Researcher: The target is 2-amino-4-hydroxy-6-hydroxymethyldihydropteridine pyrophosphokinase, from Flavobacteriales, and the binder is a 64-residue minibinder.

Target sequence: MQPDLCAVIVHIATGSNLGDRINHLDAADAALNALGRVLRISPTYETAAIGMAPGTPDFLNRVVELALDDRWESDPEGLMQALLRIEQDMGRTRTRGAVISRPIDLDIVLWGDRGLDLPHLTVPHARMLQRRFVLQPLADLVPEHLIPGTHRTVAEHLQDLPADVPDIAPWPTA

Starting binder sequence: MKIELTYEEYEAIYEILEELIGRVNALMRSGEISAEMAYALLKPIFKEQNKVDEAMEEVEKKEQ

Here is the predicted structure of the unmutated complex.
């Protein structure tokens, strides 16, 4: 028996700090099912908007594990554009003075075992690997996944975060 | 004839649209509709919500 062609598995970080945040995350999950099959959704975390303008709403963050439709497997920039379209459809970034909030952010964190370094798309992006609100929900799904180019697992990256990286809390609180 | 609403009236419509989004999501979570059907219903709701958000922004600028 030939092994079935495995779909490319991607991990999408989703986040919201505007309006009904969990509704926006749930709607984004529905939209991602148009790009493939949502396999798993991580627990949701609340993160303070530390380092942002005072009054910036707290984020809800999670990670979606998605088996891509065949059409995206060789077109990562096309997938990025599809994600940007979902963000646009769900609504604009709202700016009130220095406060920035948005209905949804969608970011590709992992593209299977591959590193991508394209003109407008780097996966994984080094800044995401420095964020507890990305690494914790990612580790809930794939703790043993090796991060391309680092020889370390998701769980090891999470464990090694500097102490000053902001903490997160499960949402809703138990 | 054009009808212009107050900020508060637009805000109420925005909140009604948020409630509708939540109801569609609940139908998806319960399994009553597929994720594909949920997003098909959500897209026009997002479209109307974006129009309301733009209208709220315009009314707010006039308040200056």
């Amino acid at each position: 028996m030939q092994p079935d062609l495995c779909a490319v598995i991607v991990h999408i970080a989703t986040g919201s700090n505007l309006g009904d945040r969990i509704n926006h995350l749930d709607a984004a999950d529905a939209a991602l099912n148009a790009l493939g099959r949502v396999l798993r959704i991580s627990p949701t975390y609340e993160t303070a908007a530390i380092g942002m303008a005072p009054g910036t709403p707290d984020f809800l963050n999670r990670v979606v594990e998605l088996a891509l439709d065949d059409r995206w497997e060789s077109d990562p920039e096309g997938l990025m554009q599809a994600l940007l379209r979902i963000e646009q459809d769900m609504g604009r970034t709202r700016t009130r003075g220095a406060v920035i909030s948005r209905p949804i952010d969608l970011d590709i964190v992992l593209w299977g075992d591959r590193g991508l370094d394209l003109p407008h798309l780097t996966v994984p992006h080094a800044r995401m690997l420095q964020r507890r609100f990305v690494l914790q929900p990612l580790a809930d799904l794939v703790p043993e996944h090796l991060i391309p180019g680092t020889h370390r697992t998701v769980a090891e990256h999470l464990q090694d975060l500097p102490a000053d990286v902001p903490d997160i809390a499960p949402w809703p609180t138990a | 004839m054009k009808i212009e609403l107050t900020y508060e009236e637009y805000e109420a419509i925005y909140e009604i649209l948020e409630e509708l989004i939540g109801r569609v999501n609940a139908l998806m979570r319960s399994g009553e509709i597929s994720a594909e059907m949920a997003y098909a219903l959500l897209k026009p709701i997002f479209k109307e919500q974006n129009k309301v958000d733009e209208a709220m922004e315009e009314v707010e600028k006039k308040e200056q």

Every structure and binding effect discussed here is a computer prediction, and none has been measured.

Researcher: The first mutant is p.Glu18Gln/p.Leu42Val. What do those two residues do beforehand?

Modeller: In the starting design, Glu18 on the binder's helix 1 hydrogen-bonds to the target's His24, and Leu42 on helix 2 packs against the target's Ala27. The mutant is expected to reduce affinity sharply, so the start remains the running best. The model no longer places either new side chain reliably. Gln18 loses a negative charge and Val42 is smaller than leucine. Either could plausibly hurt, but the pair can't be separated.

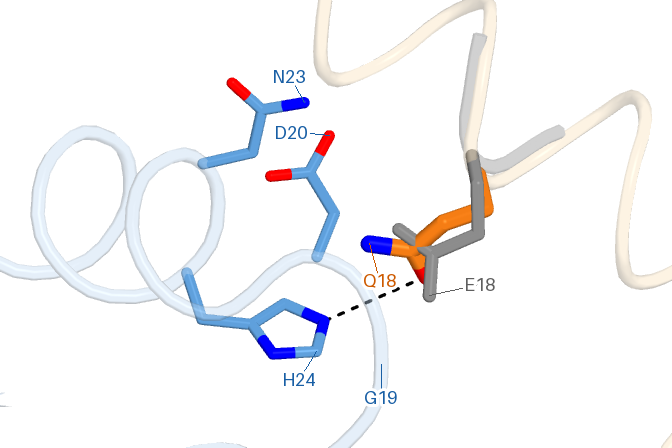
Close-up of p.Glu18Gln, with the old side chain gray, the new one orange and the target's residues, including Asp20 and His24, blue. These views use one predicted model apiece and draw its polar contacts as dashes; the description keeps to bonds found in a majority of the models.

Researcher: What about p.Ala38Phe/p.Asp53Trp, which brings in two large aromatic rings?

Modeller: Both sites are on helix 2. The binder's Ala38 only grazes the target's Ala30, while Asp53 forms salt bridges with the target's Arg92 and Arg94. This mutant ranks lower than the running best, which stays unchanged. Neither ring gets a dependable position in the model. Tryptophan can't replace aspartate's charge opposite two arginines, which is a likely part of the problem, though the bulk added at position 38 may matter too.

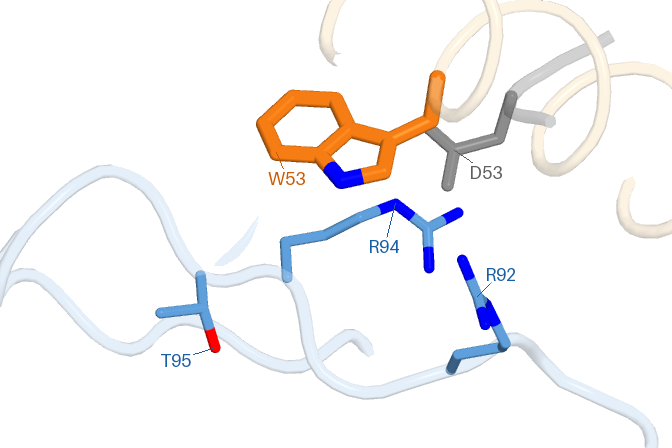
Close-up of p.Asp53Trp beside the target's Arg92 and Arg94.

Researcher: Now p.Asn25Arg/p.Ala38Gln. Position 38 gets a polar side chain this time, and helix 1 gains a positive charge.

Modeller: Asn25 uses its side chain to hydrogen-bond to the backbone of the target's Asn23, and it also packs on the target's Asp26. Ala38 again makes only marginal contact with Ala30. Predicted affinity decreases by a large margin, and the running best is kept. The new contacts can't be read with confidence. Arginine is much larger than asparagine, so it may not fit where Asn25 did, but the glutamine could share the blame.

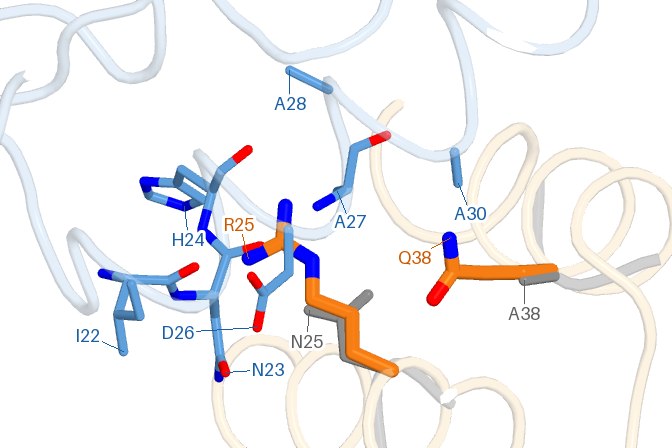
Close-up of p.Asn25Arg/p.Ala38Gln laid onto the earlier design's pose, near the target's Asn23, Asp26 and Ala30.

Researcher: Does tyrosine work at two sites at once, in p.Ile21Tyr/p.Asn50Tyr?

Modeller: Ile21, on helix 1, packs on the target's Asn23. Asn50, on helix 2, hydrogen-bonds through its side chain to the backbone of the target's Asp89. The double substitution is predicted to be strongly deleterious, so it isn't carried forward. The interface around both tyrosines is left unresolved. Tyrosine is bulkier than either residue it replaces, so crowding is a reasonable guess at one site or both.

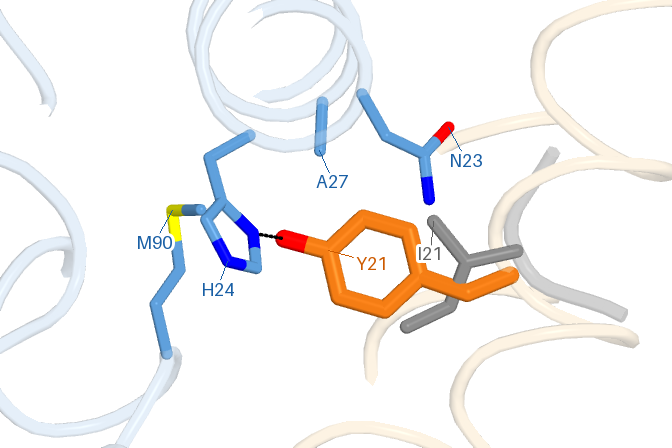
Close-up of p.Ile21Tyr near the target's Asn23 and His24.

Researcher: The next mutant is p.Glu54Asp/p.Glu60Thr, near the end of helix 2. One substitution keeps the acid and the other removes it.

Modeller: Glu54 forms a salt bridge with the target's Arg92, and Glu60 forms one with the target's Arg96. The pair is predicted to be neutral, and the running best doesn't change. Asp54 keeps the salt bridge to Arg92, while Thr60 has no lasting contact with the target. Retaining the charge at 54 probably helps, and the contact at 60 looks dispensable here, unless one effect is hiding the other.

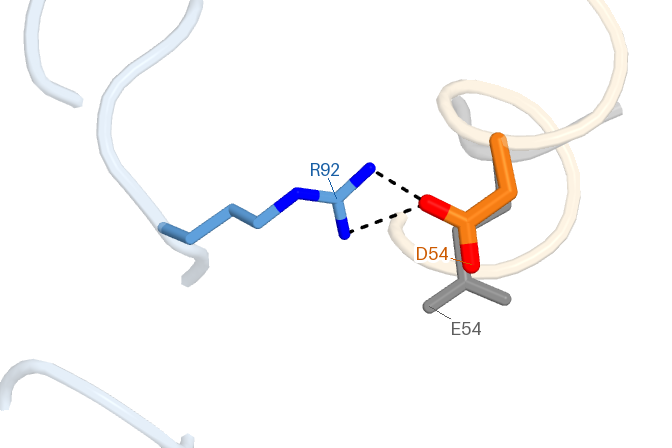
Close-up of p.Glu54Asp with the target's Arg92.

Researcher: And p.Tyr39Phe/p.Glu57Arg?

Modeller: Tyr39, on helix 2, packs on the target's Ala30 and Ala31 and hydrogen-bonds to its Asp89. Further along, Glu57 forms a salt bridge with the target's Arg92. The mutant ranks lower, and the starting design still leads. Neither replacement has a trustworthy set of contacts. Arg57 puts positive charge near a positive target residue, so repulsion is likely. Phe39 also gives up the hydroxyl group, and the test doesn't say which change costs more.

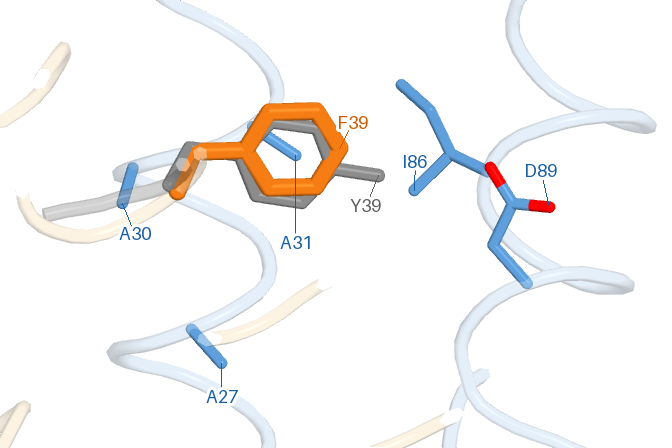
Close-up of p.Tyr39Phe with the target's Ala30, Ala31 and Asp89.

Researcher: What happens with p.Glu18Ser/p.Lys43Tyr?

Modeller: Glu18 is the helix 1 residue that hydrogen-bonds to the target's His24. Lys43, on helix 2, is only lightly in touch with the target's Asp89. Here the mutant is expected to reduce affinity greatly, and it is set aside. The model gives no clear picture of either new side chain. Serine is short and uncharged, so it probably can't do glutamate's job beside His24, but the loss of lysine's charge may contribute.

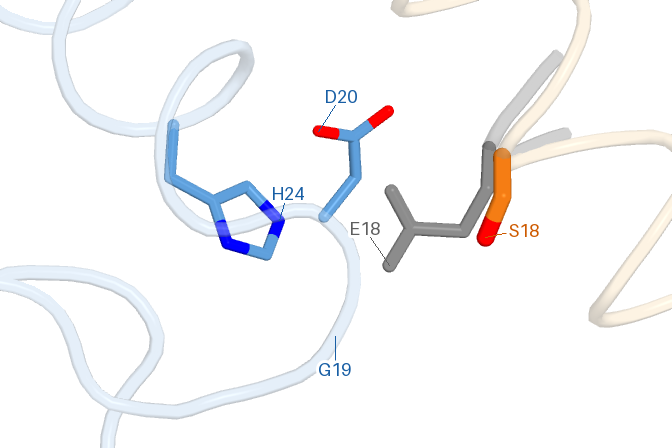
Close-up of p.Glu18Ser near the target's Asp20 and His24.

Researcher: Position 57 comes up again in p.Tyr7Phe/p.Glu57Tyr, this time with a neutral ring.

Modeller: Tyr7, on helix 1, has slight contact with the target's Arg96, and Glu57 still has its salt bridge with Arg92. This mutant also ranks lower, so both original residues stay. The predicted placement of the two rings isn't reliable. Losing the negative charge at 57 is the likelier cause, since Tyr7 contributes little to begin with, but the substitutions aren't tested apart.

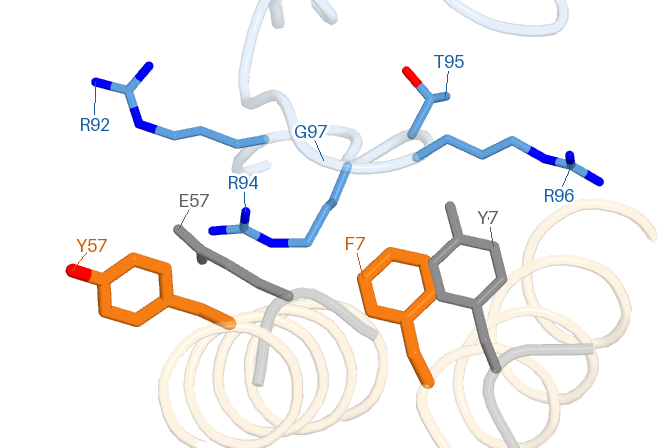
Close-up of p.Tyr7Phe/p.Glu57Tyr with the target's Arg92 and Arg96.

Researcher: A single substitution now: p.Ile21Val. It stays hydrophobic and loses only a little size.

Modeller: Ile21 packs on the target's Asn23 from helix 1. Predicted affinity decreases, and isoleucine is retained. The model can't settle the valine's contacts. With nothing else changed, the drop belongs to this substitution, and the smaller side chain may simply fill the space less well.

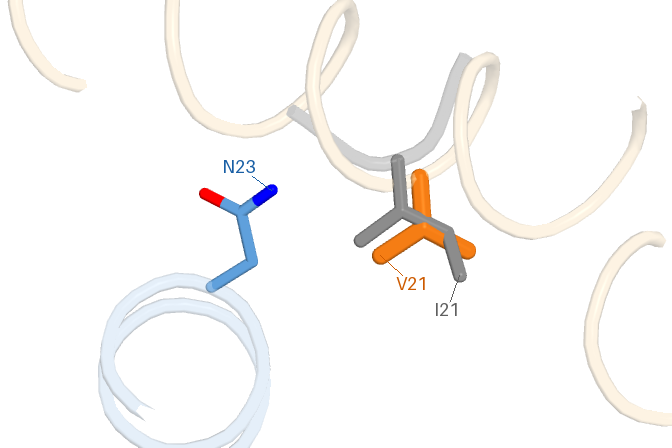
Close-up of p.Ile21Val beside the target's Asn23.

Researcher: Then p.Tyr39Trp, also alone. It trades the hydroxyl group for a larger aromatic surface.

Modeller: Tyr39 packs on the target's Ala30 and Ala31 and hydrogen-bonds to Asp89. The tryptophan ranks higher, and p.Tyr39Trp becomes part of the running best. Trp39 still packs on both alanines and now reaches the target's Ile86, Asp89 and Met90 as well. Nearby, the binder's Lys43 gains packing and a salt bridge with Asp89, and Phe46 gains packing on His24. The broader contact surface probably outweighs the lost hydrogen bond.

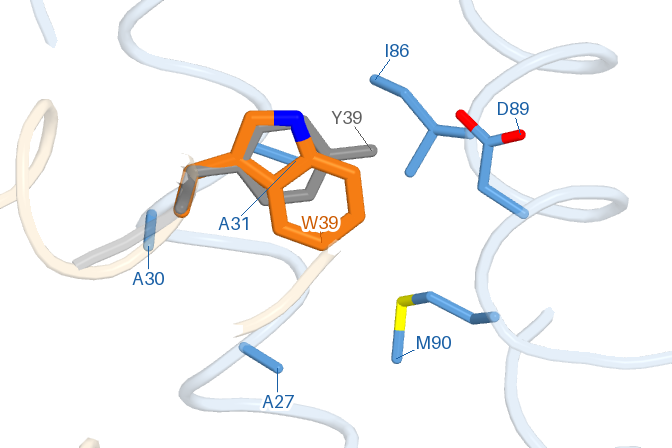
Close-up of p.Tyr39Trp with the target's Ala30, Ala31, Ile86, Asp89 and Met90.

Researcher: With Trp39 in place, what does p.Ala35Arg do?

Modeller: Ala35 is a small residue on helix 2 that packs on the target's Asn33. The substitution is predicted to be highly deleterious, so alanine stays. Yet Arg35 touches more of the target than alanine did: Ala30, Asn33 and Val38. The binder's Tyr7, Met56 and Glu60 also pick up contacts with the target's Arg94. Against that, Trp39 and Lys43 lose their packing on Asp89, and Phe46 loses its packing on His24. The large, charged side chain may disturb that neighbouring packing, but the contacts alone don't account for so big a drop.

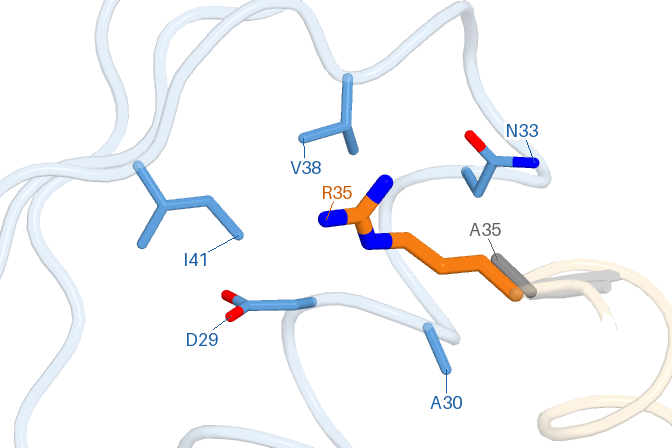
Close-up of p.Ala35Arg with the target's Ala30, Asn33 and Val38.

Researcher: How does p.Arg29Lys/p.Asn50Gln compare? Both substitutions are conservative.

Modeller: Arg29, on helix 1, forms a salt bridge with the target's Asp26. Asn50 hydrogen-bonds to the backbone of Asp89. Together the changes are expected to enhance affinity, and both join Trp39 in the running best. Lys29 keeps the salt bridge and also packs on Asp26. Gln50 hydrogen-bonds to the backbone of the target's Gln88 and Asp89 and packs on Gly91, although Lys43 loses its salt bridge with Asp89. Glutamine's extra length may explain its wider reach, but the gain can't be assigned to either substitution.

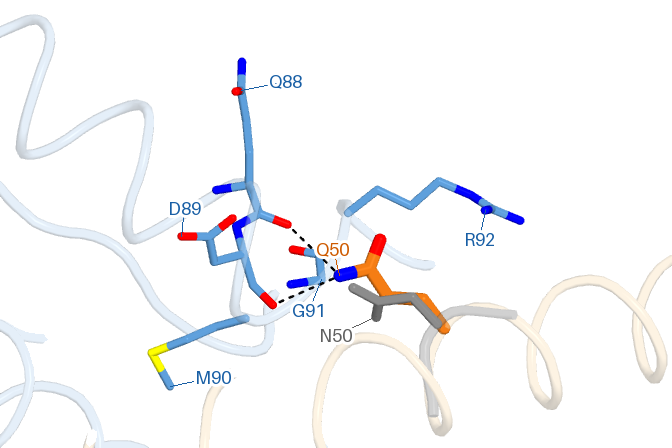
Close-up of p.Asn50Gln with the target's Gln88, Asp89 and Gly91.

Researcher: Next is p.Ala35His/p.Trp39Ser, which puts a ring at 35 and takes one away at 39.

Modeller: Ala35 packs on Asn33, while Trp39 covers the target's Ala30, Ala31, Ile86, Asp89 and Met90. The mutant ranks far lower, and the running best holds. No believable arrangement emerges for His35 or Ser39. Serine is too small to replace tryptophan's broad surface, which probably hurts, and the bulkier residue at 35 may add to the damage.

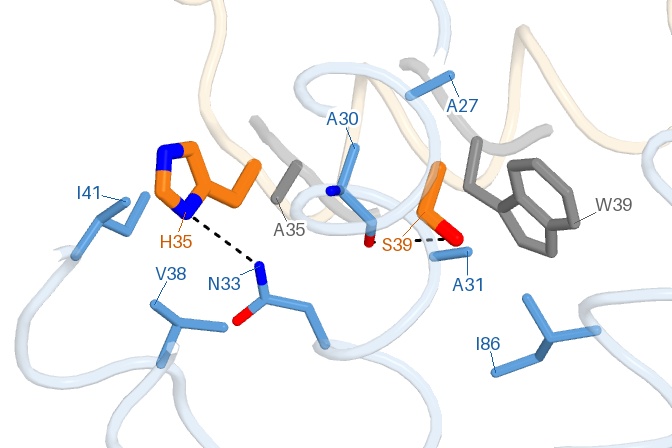
Close-up of p.Ala35His/p.Trp39Ser with the target's Ala30, Ala31, Asn33 and Ile86.

Researcher: What about p.Ile21Val/p.Glu60Met, which revisits valine on the newer background?

Modeller: Ile21 packs on Asn23, and Glu60 has its salt bridge with Arg96. This time the result is predicted to be neutral, so the mutant isn't adopted. Val21 has only faint contact with Asn23, and Met60 finds no stable partner on the target. Glu57, however, gains a salt bridge with Arg96, which may make up for the charge lost at 60. Why valine ranks lower alone on the starting design but not here remains unclear.

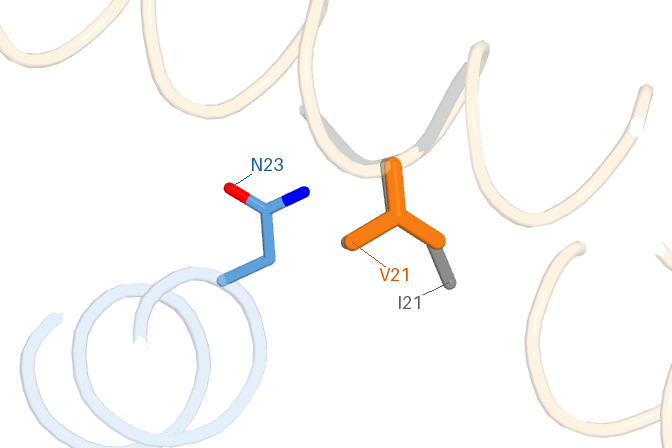
Close-up of p.Ile21Val, on the newer background, beside the target's Asn23.

Researcher: And p.Phe46His/p.Gln50Asn, both on helix 2?

Modeller: Phe46 packs on the target's His24, Ala27 and Met90. Gln50 hydrogen-bonds to the backbone of Gln88 and Asp89 and packs on Gly91. Predicted affinity decreases heavily, and both residues are kept. The contacts of the replacements remain uncertain. Histidine is a smaller, more polar ring than phenylalanine, so weaker packing is plausible, while the shorter Asn50 could also cost something.

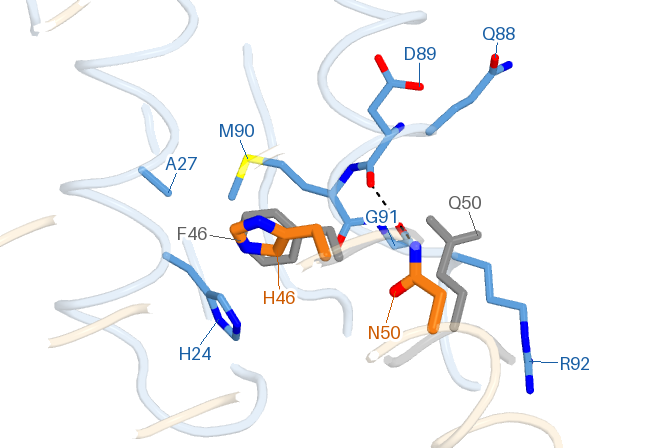
Close-up of p.Phe46His/p.Gln50Asn with the target's His24, Ala27, Met90 and Gly91.

Researcher: Position 46 changes again in p.Gly22Ser/p.Phe46Gln.

Modeller: Gly22, on helix 1, just brushes the target's Asn23, and Phe46 makes the same packing contacts as before. The pair is predicted to be severely deleterious, leaving the running best as it was. Neither new residue is placed convincingly. Glutamine has no aromatic ring and is polar, so it probably packs poorly at 46, though serine at 22 isn't cleared.

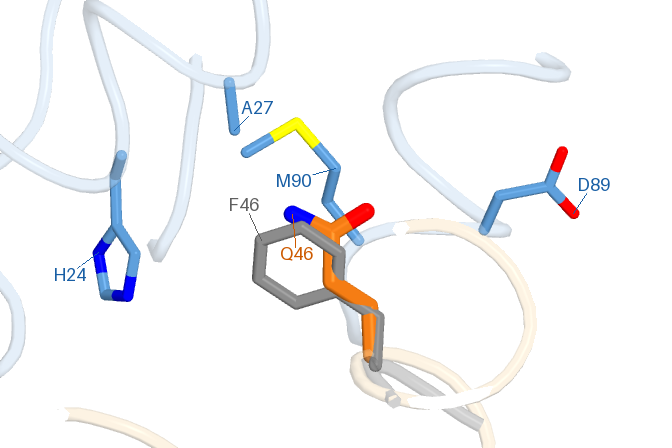
Close-up of p.Phe46Gln laid onto the earlier design's pose, near the target's His24, Ala27 and Met90.

Researcher: Does p.Phe46Tyr on its own behave differently? It keeps the ring and adds a hydroxyl group.

Modeller: The phenylalanine it replaces packs on His24, Ala27 and Met90. Tyrosine makes no real difference to the predicted ranking, so phenylalanine stays. Tyr46 preserves all three packing contacts and adds a hydrogen bond to His24. Keeping the large ring likely explains why it is tolerated. The extra bond brings no visible benefit.

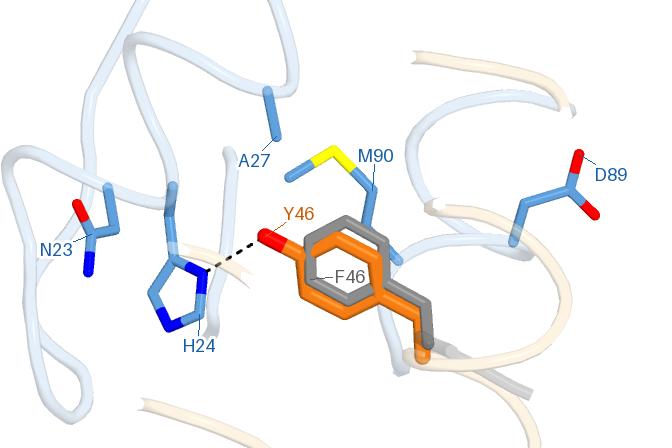
Close-up of p.Phe46Tyr with the target's His24, Ala27 and Met90.

Researcher: Then p.Leu42Lys/p.Glu60Leu, which swaps the two kinds of chemistry between the sites.

Modeller: Leu42 packs on Ala27, and Glu60 has its salt bridge with Arg96. The mutant is expected to reduce affinity by a wide margin, so it goes no further. The model doesn't fix either side chain in a credible position. A charged lysine is a poor substitute for leucine against an alanine. That is the likelier fault, because other uncharged residues at 60 appear in neutral mutants.

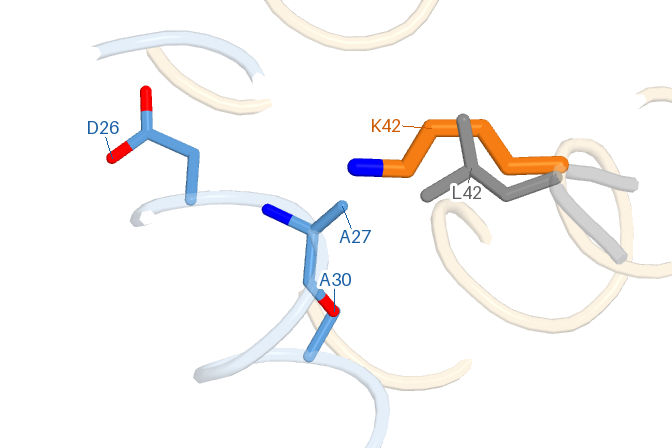
Close-up of p.Leu42Lys with the target's Asp26, Ala27 and Ala30.

Researcher: Consider p.Asp53Leu/p.Glu54Asp. One acid disappears and its neighbour gets shorter.

Modeller: In the running best, Asp53 forms salt bridges with the target's Arg94 and Arg96, and Glu54 forms one with Arg92. The mutant ranks higher, and both substitutions are carried forward. Leu53 packs on Arg94, while Asp54 forms salt bridges with both Arg92 and Arg94. Glu57 gains a salt bridge with Arg94, and Gln50 gains a hydrogen bond to Arg94 from its own backbone. The remaining acids seem to cover for the lost charge, but credit belongs to the pair.

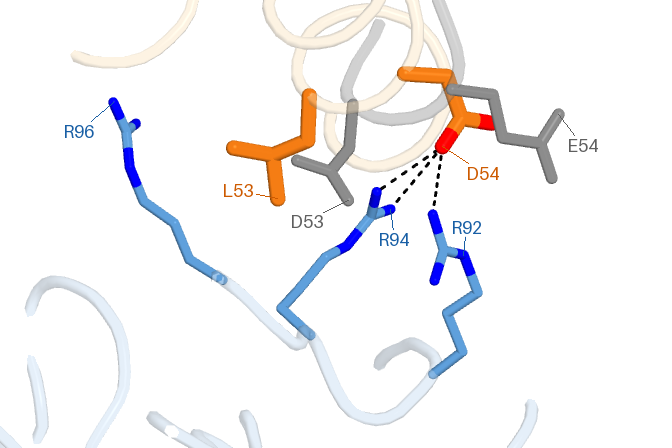
Close-up of p.Asp53Leu/p.Glu54Asp with the target's Arg92, Arg94 and Arg96.

Researcher: Which design is the overall best, then?

Modeller: It is this last mutant, which carries p.Arg29Lys/p.Tyr39Trp/p.Asn50Gln/p.Asp53Leu/p.Glu54Asp relative to the start. It ranks far higher than the starting design, and its predicted interface is confident.

Final binder sequence: MKIELTYEEYEAIYEILEELIGRVNALMKSGEISAEMAWALLKPIFKEQQKVLDAMEEVEKKEQ

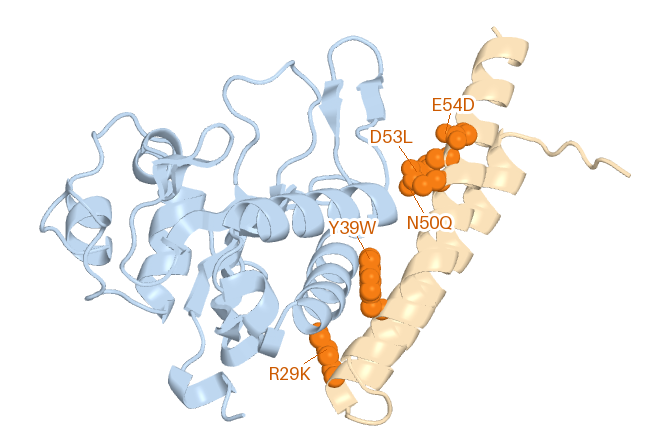
The whole final complex, with the target pale blue, the binder pale orange and the side chains that differ from the start shown as orange spheres.

Researcher: What does this target want from a binder?

Modeller: The predictions favor a hydrophobic centre on helix 2. Position 39 has the clearest evidence: tryptophan alone improves on tyrosine by spreading over Ala30, Ala31, Ile86, Asp89 and Met90. Position 46 favors a large aromatic ring, with phenylalanine and tyrosine about equal. Leucine suits position 42, although valine and lysine were each tried only alongside another change.

Researcher: And around that centre?

Modeller: The target's Arg92, Arg94 and Arg96 favor acids on the binder. Glutamate at 57 looks valuable, and either acid serves at 54. Not every acid is needed, since position 53 accepts leucine alongside Asp54, and 60 tolerates threonine or methionine in neutral pairs. On helix 1, the predictions favor glutamate at 18 near His24, asparagine at 25, and a positive residue at 29 facing Asp26. Glutamine at 50 appears in the better designs, but always with other changes.

Researcher: What is best avoided?

Modeller: Arginine at 35 is the clearest case, as it is strongly unfavorable by itself, so a small alanine is the safer choice there. Isoleucine is the safer choice at 21, though the cost of valine seems to depend on the background. The predictions also speak against positive charge at 57 and small or non-aromatic residues at 39 and 46, with the caution that those substitutions were all tested in pairs.